A tryptophan, set among phenylalanines and methionines, marked the binding site on the target, a DUF1428 family protein from Sphingomonadaceae. All structures and outcomes here were computer predictions of binding, not measurements.

Target sequence: MTYIEGFIMPVPVTHQEGFIRFSAMADELWTQHGANRILECWPDDSVPSDSGGFSASACCRDGEIAVFSWIEWQDKATRDRNMPLLEAAMQADPRFDPALFPLPFDNDRVVSGCFRLLLERGEPSPSPYVQGFVFPIDDGRQDALYDVAERAWARLGQQGACRLVLSWQDDFPDSRPVDFPALTGAGSHERTVFAFVEWPSREAYREHAQPCGPSGDDLPFDHARMMAGCFTPVILAT

Starting minibinder, 73 residues: MIDVRRLSKYELFLLAQVRILQRRHFPDNADPERWEREGIRALIRDIEASPNYPTNPFARALAARARRLLGEA

In silico complex, binder last:
Amino acid sequence: MTYIEGFIMPVPVTHQEGFIRFSAMADELWTQHGANRILECWPDDSVPSDSGGFSASACCRDGEIAVFSWIEWQDKATRDRNMPLLEAAMQADPRFDPALFPLPFDNDRVVSGCFRLLLERGEPSPSPYVQGFVFPIDDGRQDALYDVAERAWARLGQQGACRLVLSWQDDFPDSRPVDFPALTGAGSHERTVFAFVEWPSREAYREHAQPCGPSGDDLPFDHARMMAGCFTPVILAT
Amino acid sequence: MIDVRRLSKYELFLLAQVRILQRRHFPDNADPERWEREGIRALIRDIEASPNYPTNPFARALAARARRLLGEA
Repeated sequence: MTYIEGFIMPVPVTHQEGFIRFSAMADELWTQHGANRILECWPDDSVPSDSGGFSASACCRDGEIAVFSWIEWQDKATRDRNMPLLEAAMQADPRFDPALFPLPFDNDRVVSGCFRLLLERGEPSPSPYVQGFVFPIDDGRQDALYDVAERAWARLGQQGACRLVLSWQDDFPDSRPVDFPALTGAGSHERTVFAFVEWPSREAYREHAQPCGPSGDDLPFDHARMMAGCFTPVILAT
Repeated sequence: MIDVRRLSKYELFLLAQVRILQRRHFPDNADPERWEREGIRALIRDIEASPNYPTNPFARALAARARRLLGEA
């Protein structure tokens, strides 16, 4: 079953080319080691910020944006086997020599975590326009979230969305300076959801998309703490 | 011992870079546990002693991340 590794990271707008060069080299190596699909998504400037948007929550500075990214691993066991192999492969590859390859962003402000697939509907797009979502939810509300997500897919699919993925908190890295619970204001009894919708194009999204969510009814999570945004991939690696 | 399965892609990248520099600067260190901790500390000292360190964003990021791998803030 597909295993999701999610990321939110502040990147200076002037460093997009450096970000793309780094990500292309790293993501190529990851896809050679069991990562089936990787997206690095840059925010769409033409869409107004939502309340609690990714830039504000990721504490972006002036001149920075929040990149929304994820890895679709074949499964958790594949990730666990390949992480030591990836470390060794990078050590052996002259492209990753620290004298030659400066990072184009502040690594200390990267937020990351691993998530189990809760629901997937539709098919991945070869050139998606992406809506990204991150939010906290009570750990007892997983089944309620699944039911809401199925109803949301019935609407989104009719509107022309090609894929919906919701994934549930599983395994977060130790010793993070910034983490998903802090980003979302999650309490001790809450879990983080990492989710996205793929559309075949920005035009398909704009033509049919309505504010998502059940009209007037309670969601199984606090909508005010949901981060949401629209993104265009600058990397899609397979 | 650092459990790389607990690291993100970006932490794994920095660990690999630290180990490249450790082998380059300390090729005779045969103790894996000592090499990991003491070698990382020695590398941090070399990075921070560089004349360009205060203004080199790569060098600052590498040193800061290396300290996190050791469990230091």

The binder laid its first helix across that tryptophan, Trp30, and the surrounding nonpolar residues, while its N-terminal loop ran past the target's Arg79 and Asp171. Each design was made from the incumbent, the best design up to that point, and compared with it.

The first swap was Glu11→Asp, in the first helix, where the glutamate had rested against the target's Arg176 and formed a salt bridge with it. The design outperformed the start in silico and became the incumbent. Aspartate kept the bridge and added a hydrogen bond to the target's Asn107, so the shorter side chain probably placed its charge within reach of both.

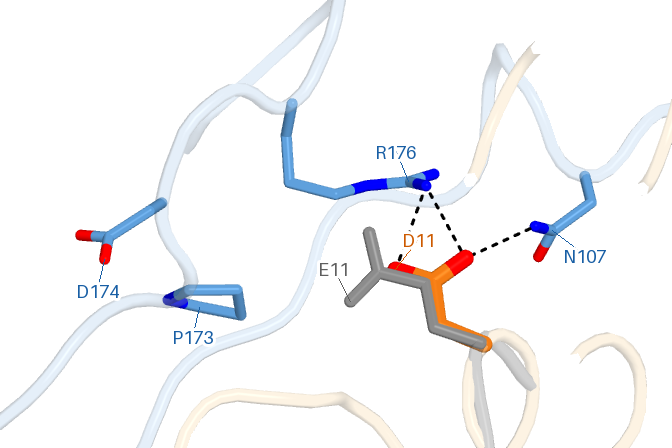
Glu11→Asp near Asn107 and Arg176, with the old side chain in gray, the new one in orange and target residues in blue. These views use one predicted model apiece and draw its polar contacts as dashes; the text goes by what most predictions agree on, which may be fewer bonds.

Arg5→Leu and Ala16→Leu came together. In the loop, Arg5 had touched the target's Asp80 and hydrogen-bonded through its backbone to Arg79; in the helix, Ala16 had sat against the target's Met90. The predicted effect was strongly negative. Leu5 kept those contacts and added Pro84, and Leu16 spread onto Gln91 and Phe96, but the binder's Asp11 lost its bond to Asn107. Lost charge at 5 or crowding at 16 could have been responsible.

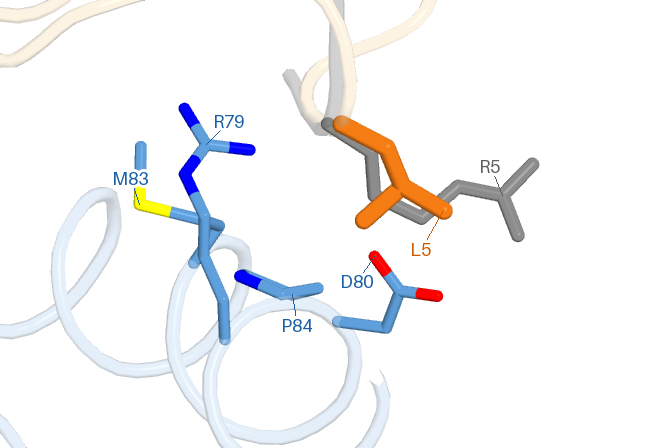
Arg5→Leu beside target residues Arg79, Asp80, Met83 and Pro84.

Ile20→Thr changed a helix residue that had leaned on the target's Gln91 and Pro98. The design scored level with the incumbent and was not kept. Threonine touched only Pro98, suggesting that the Gln91 contact contributed little from this position.

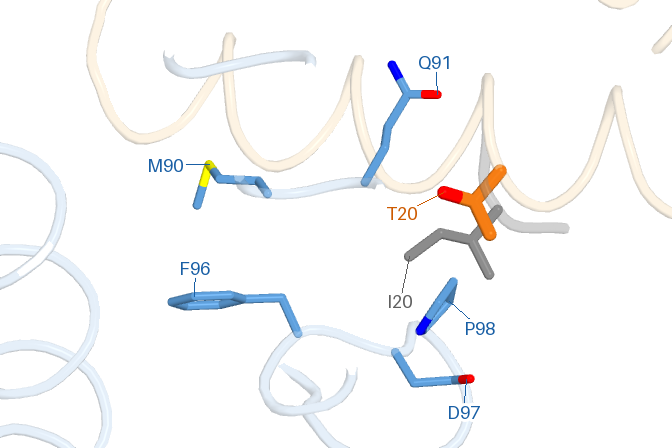
Ile20→Thr with the target's Gln91, Asp97 and Pro98.

Asp11→Tyr replaced the carboxylate linking the target's Asn107 and Arg176. It underperformed in silico. The ring lay against Arg176, but both the salt bridge and the hydrogen bond were gone. Together with the glutamate comparison, this pointed to a preference for a short, negatively charged side chain.

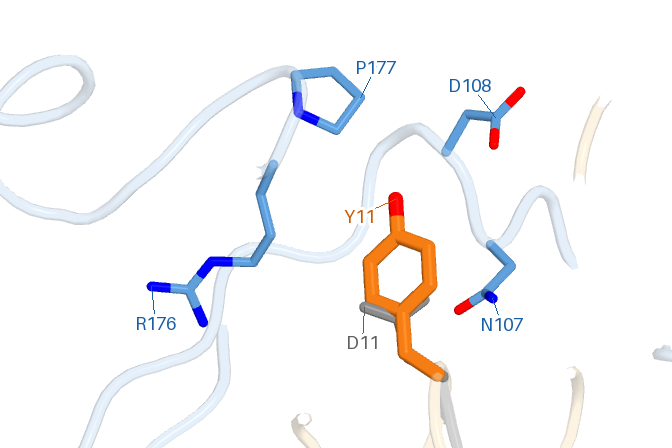
Asp11→Tyr near the target's Asn107 and Arg176.

Leu14→Ile altered a helix residue that had rested on the target's Leu103 and Asn107. The prediction hardly moved, and leucine stayed. Isoleucine only grazed those partners, but its similar size and nonpolar character apparently sufficed.

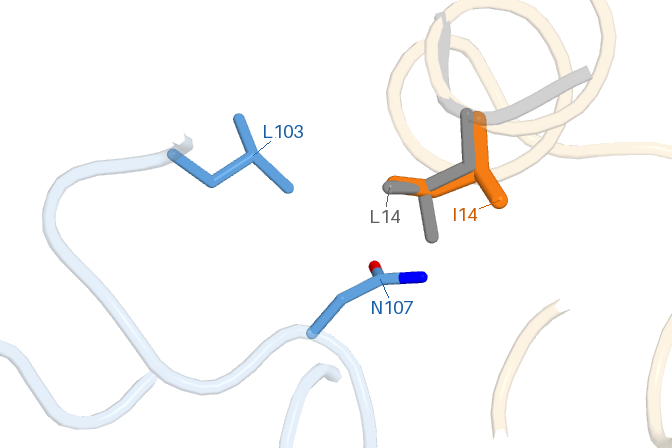
Leu14→Ile opposite the target's Leu103 and Asn107.

Ala16→Arg put a long, charged side chain where a methyl group had met the target's Met90. The swap was expected to reduce affinity. Arginine hydrogen-bonded to the target backbone at Met90, Gln91, Asp93 and Phe96, yet the binder's Leu12, Gln17 and Ile20 each gave up a contact. As may have happened with leucine, extra bulk here seemed to disturb the neighbors' fit.

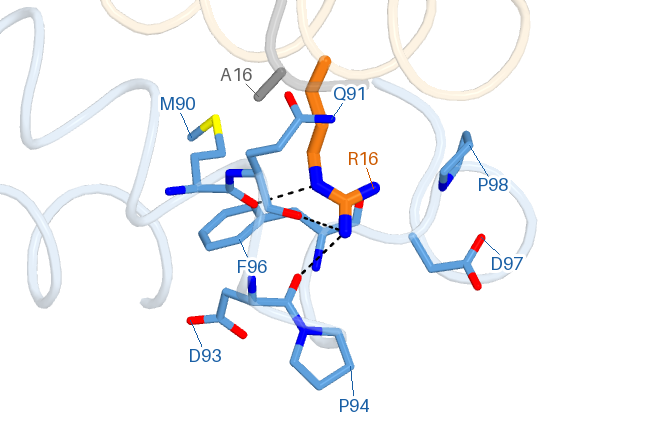
Ala16→Arg among target residues Met90, Gln91, Asp93 and Phe96.

Phe13→Lys replaced a helix ring that had nestled among the target's Phe22, Met90, Phe96 and Leu103. The result was a predicted loss. Lysine reached all of them except Leu103, but found no acidic partner. Placing a charge among nonpolar residues probably cost more than its thin hydrocarbon stem could repay.

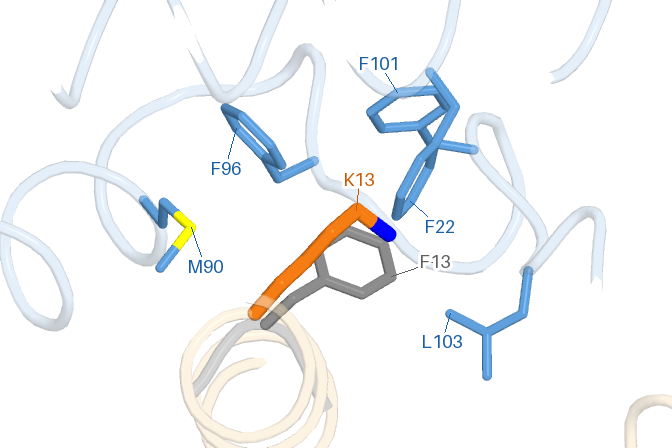
Phe13→Lys with the target's Phe22, Met90, Phe96 and Leu103.

Lys9→Ser was paired with Phe58→Ile. The lysine had lain against the target's Phe7 and Trp30 and formed salt bridges with Asp27 and Glu40, while Phe58, in the third helix, had touched the target's Pro98. The predicted effect was neutral, and neither swap was retained. Serine hydrogen-bonded to Glu5 and Trp30, and Ile58 had no lasting target contact. The new bonds may have offset the lost bridges, though the pairing left that uncertain.

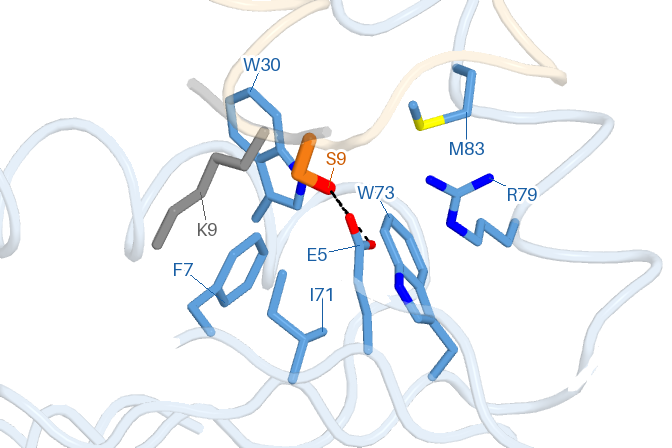
Lys9→Ser near the target's Glu5, Phe7 and Trp30.

Leu12→Trp enlarged a helix residue that had fitted among the target's Trp30, Met83, Leu86, Glu87 and Met90. This design scored far below the incumbent. The indole touched Met83, Pro84 and Glu87 but missed Trp30, Leu86 and Met90, and the binder's Val4 and Arg5 lost contacts too. It was probably too large for leucine's pocket and displaced the adjoining loop.

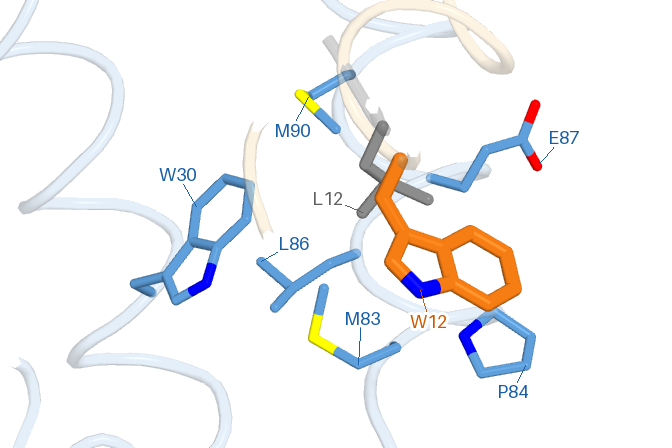
Leu12→Trp with the target's Trp30, Met83, Pro84, Leu86, Glu87 and Met90.

Pro57→Arg, in the third helix, came with Ala73→Arg at the C-terminus. Neither old residue had been in sustained contact with the target. The pair produced a large predicted gain and joined Asp11 in the new incumbent.

The arginines' own contacts did not explain it: Arg73 had none that persisted, and Arg57 lay near the target's like-charged Arg176. Elsewhere, the binder's Pro51 and Asn52 settled onto the target's Pro102, and Asn52 hydrogen-bonded to the backbone of Phe101, while the binder's Phe58 left Pro98 and its Arg68 lost a salt bridge to Asp108. Removing proline may have let the preceding loop reposition, but neither swap was tested alone.

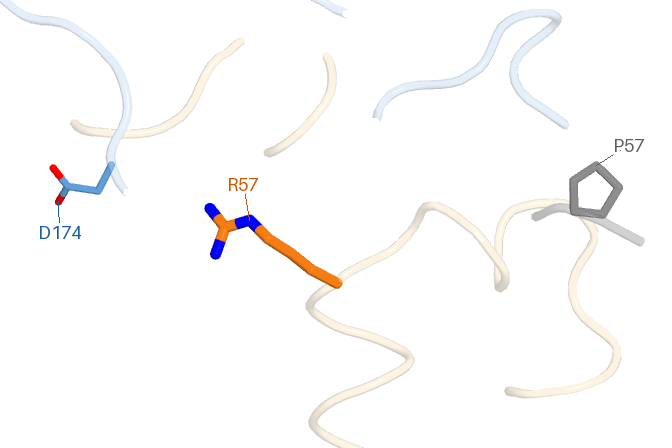
Pro57→Arg near the target's Asp174, with the old binder laid onto the new pose.

Leu14→Gln introduced an amide where leucine had met the target's Leu103 and Asn107. It underperformed the new incumbent by a wide margin in silico. Glutamine kept both contacts and hydrogen-bonded to Asn107, but the binder's Pro51–Asn52 loop lost its hold on Phe101 and Pro102. A polar group was probably a poor partner for Leu103.

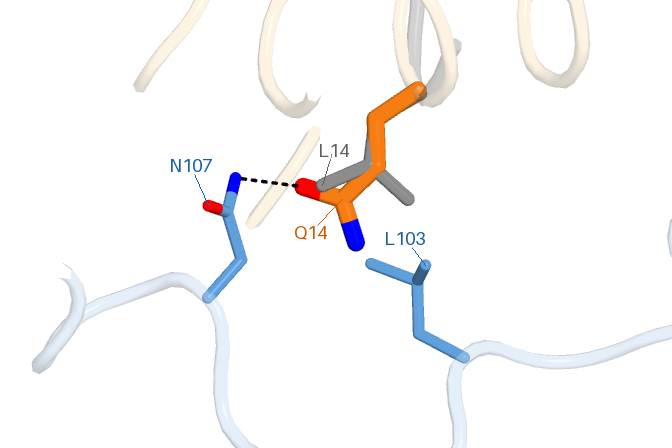
Leu14→Gln beside the target's Leu103 and Asn107.

Tyr10→His and Phe13→Ile changed adjacent turns of the first helix. Tyr10 had contacted the target's Phe7, Met9, Phe22, Phe105 and Val110, and Phe13 had contacted Phe22, Met90, Phe96 and Leu103. A large predicted loss followed. Histidine fell short of Phe22 and Val110, isoleucine traded Phe96 and Leu103 for Trp30, and the binder's Pro51–Asn52 loop again lost contacts. The smaller side chains likely underfilled the nonpolar site, in shares that could not be separated.

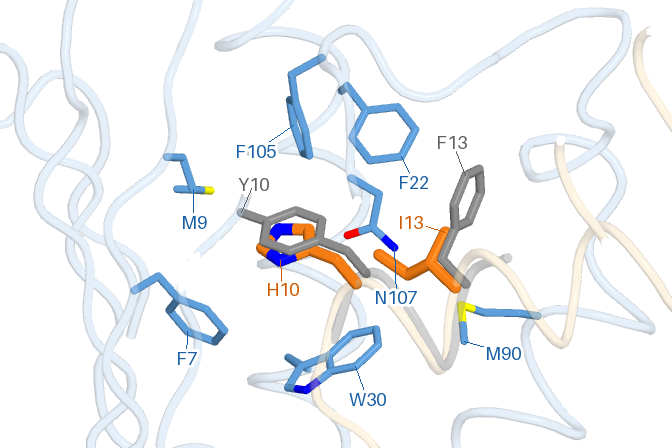
Tyr10→His and Phe13→Ile among the target's Phe7, Met9, Phe22, Trp30, Met90 and Phe105.

Leu14→Arg placed a positive charge at the contact with the target's Leu103 and Asn107. It was expected to reduce affinity sharply. Arginine left Leu103 and merely brushed Asn107, which lost its hydrogen bond to the binder's Asp11. Like glutamine, it seemed too polar for the spot.

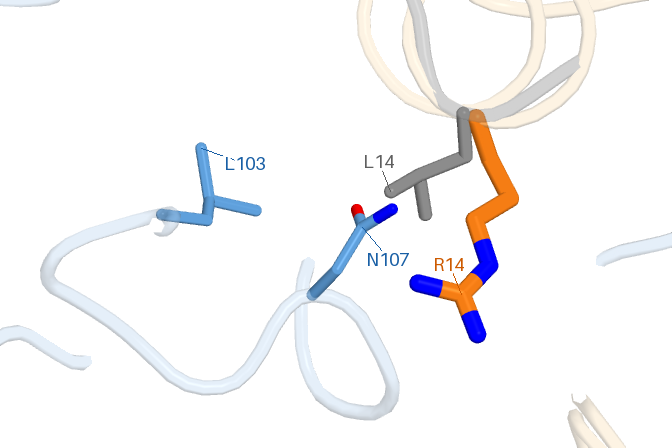
Leu14→Arg next to the target's Leu103 and Asn107.

Tyr10→Leu with Phe13→Val put aliphatic side chains in place of the rings that had flanked the target's Phe22. The design scored well below the incumbent. Leu10 held Met9, Phe105 and Val110 but lost Phe7 and Phe22, while Val13 gained Trp30 and lost Phe96 and Leu103. Being nonpolar was apparently not enough without the breadth of the rings, although either swap could have dominated.

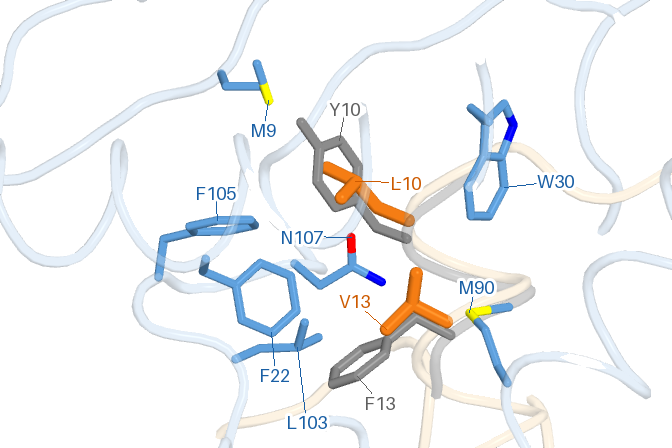
Tyr10→Leu and Phe13→Val with the target's Met9, Phe22, Trp30, Met90 and Phe105.

Tyr10→His was also combined with Ala30→Ser. The tyrosine had spanned the target's Phe7, Phe22, Phe105 and their neighbors, whereas Ala30, in a binder loop, had made no regular contact. The predicted effect was heavily negative. No reliable binding pose emerged, so new contacts could not be read. Given its place in the interface, position 10 was the likelier cause, though serine was not ruled out.

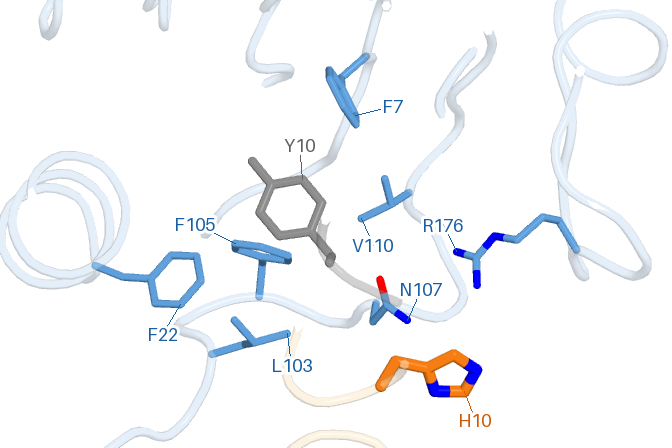
Tyr10→His near the target's Phe7, Phe22, Phe105 and Val110, with the variant laid onto the earlier design's pose.

Arg5→Glu reversed the charge of the loop residue that had touched the target's Asp80 and bonded through its backbone to Arg79. It brought a steep predicted loss, and the binder's placement was too uncertain to interpret. Repulsion from Asp80 was plausible, and a preference for positive charge would also fit the earlier design containing Leu5.

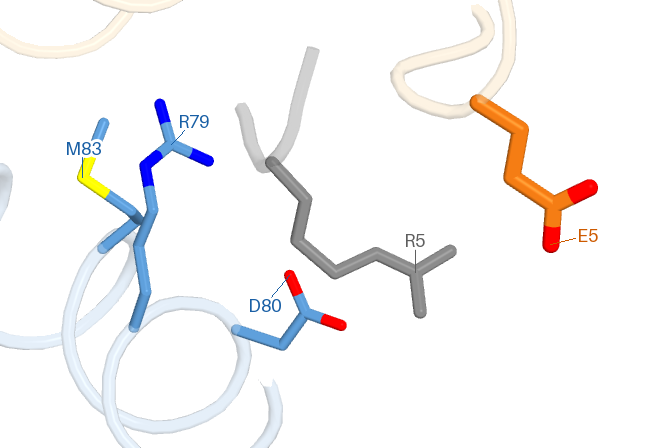
Arg5→Glu near the target's Arg79, Asp80 and Met83, with the variant laid onto the earlier design's pose.

Leu14→Trp set a large ring where leucine had touched the target's Leu103 and Asn107. In silico, it badly underperformed. Tryptophan kept both partners, but the binder's Pro51–Asn52 loop lost its contacts with Phe101 and Pro102, perhaps through crowding. Only isoleucine had been tolerated here, albeit in an earlier incumbent, suggesting that size mattered as well as nonpolar character.

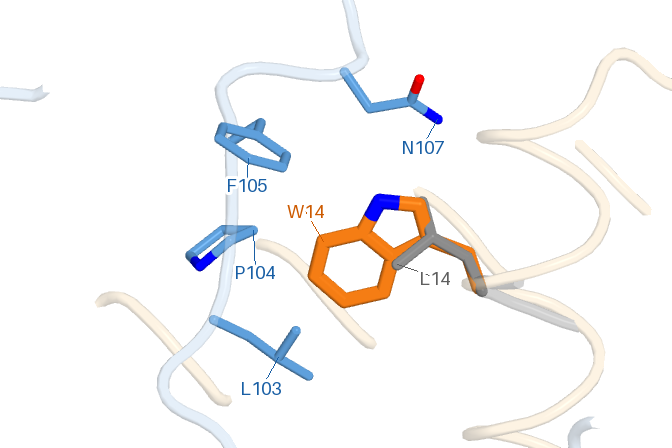
Leu14→Trp with the target's Leu103, Pro104, Phe105 and Asn107.

Arg6→Lys kept the charge of a loop residue that had formed salt bridges with the target's Asp171 and Asp174 and hydrogen-bonded to the backbone of Phe172. The swap was expected to reduce affinity greatly. Lysine made none of those interactions and only skimmed Pro173, probably because its compact amine could not span partners as arginine's broad guanidinium did. The binder's Pro51–Asn52 loop also lost contacts, a change shared by such different swaps that it may have been a general sign of a poorer fit.

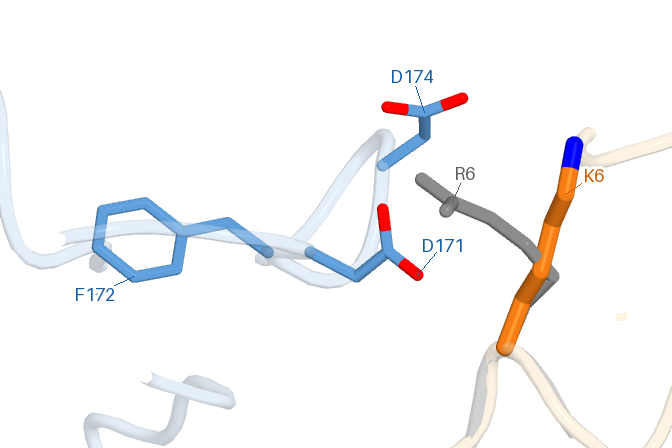
Arg6→Lys near the target's Asp171, Phe172 and Asp174.

The best design overall carried Glu11→Asp, Pro57→Arg and Ala73→Arg. It scored far above the start, and its interface was predicted with confidence.

Its sequence: MIDVRRLSKYDLFLLAQVRILQRRHFPDNADPERWEREGIRALIRDIEASPNYPTNRFARALAARARRLLGER

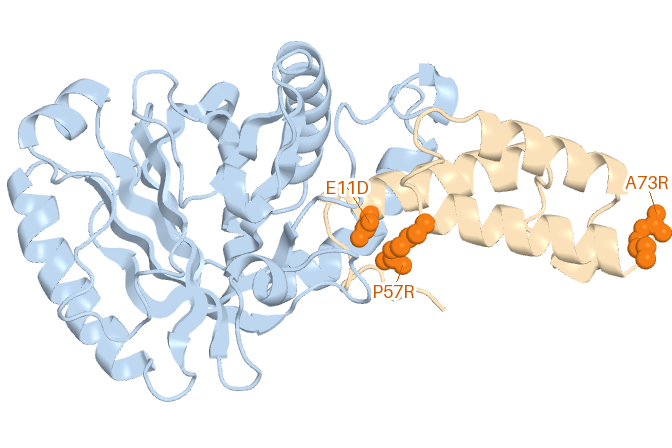
The final complex, with the target in pale blue, the binder in pale orange and the side chains that differ from the start as orange spheres.

Against this target, the predictions favored a closely fitted nonpolar helix face. Leucine at binder position 12 suited the pocket by the target's Trp30, a mid-sized aliphatic residue at 14 suited Leu103, and alanine at 16 suited Met90. The aromatic pair Tyr10 and Phe13 was preferred around the target's Phe22, although position 10 was never changed alone.

Around that core, they favored arginine at binder position 5 beside the target's Asp80, arginine at 6 for Asp171 and Asp174, and aspartate at 11 for Asn107 and Arg176. Arg57 and Arg73 were favored as a pair, possibly by helping the binder's Pro51–Asn52 loop reach the target's Phe101 and Pro102. Positions 9, 20 and 58 appeared more forgiving.

The changes to avoid, by these predictions, were extra bulk at 12, 14 or 16, charge at 13, polar groups at 14, shrinking both aromatics, an acid at 5, lysine at 6 and loss of the acid at 11. New hydrogen bonds brought no predicted gain when they came at the expense of the surrounding fit.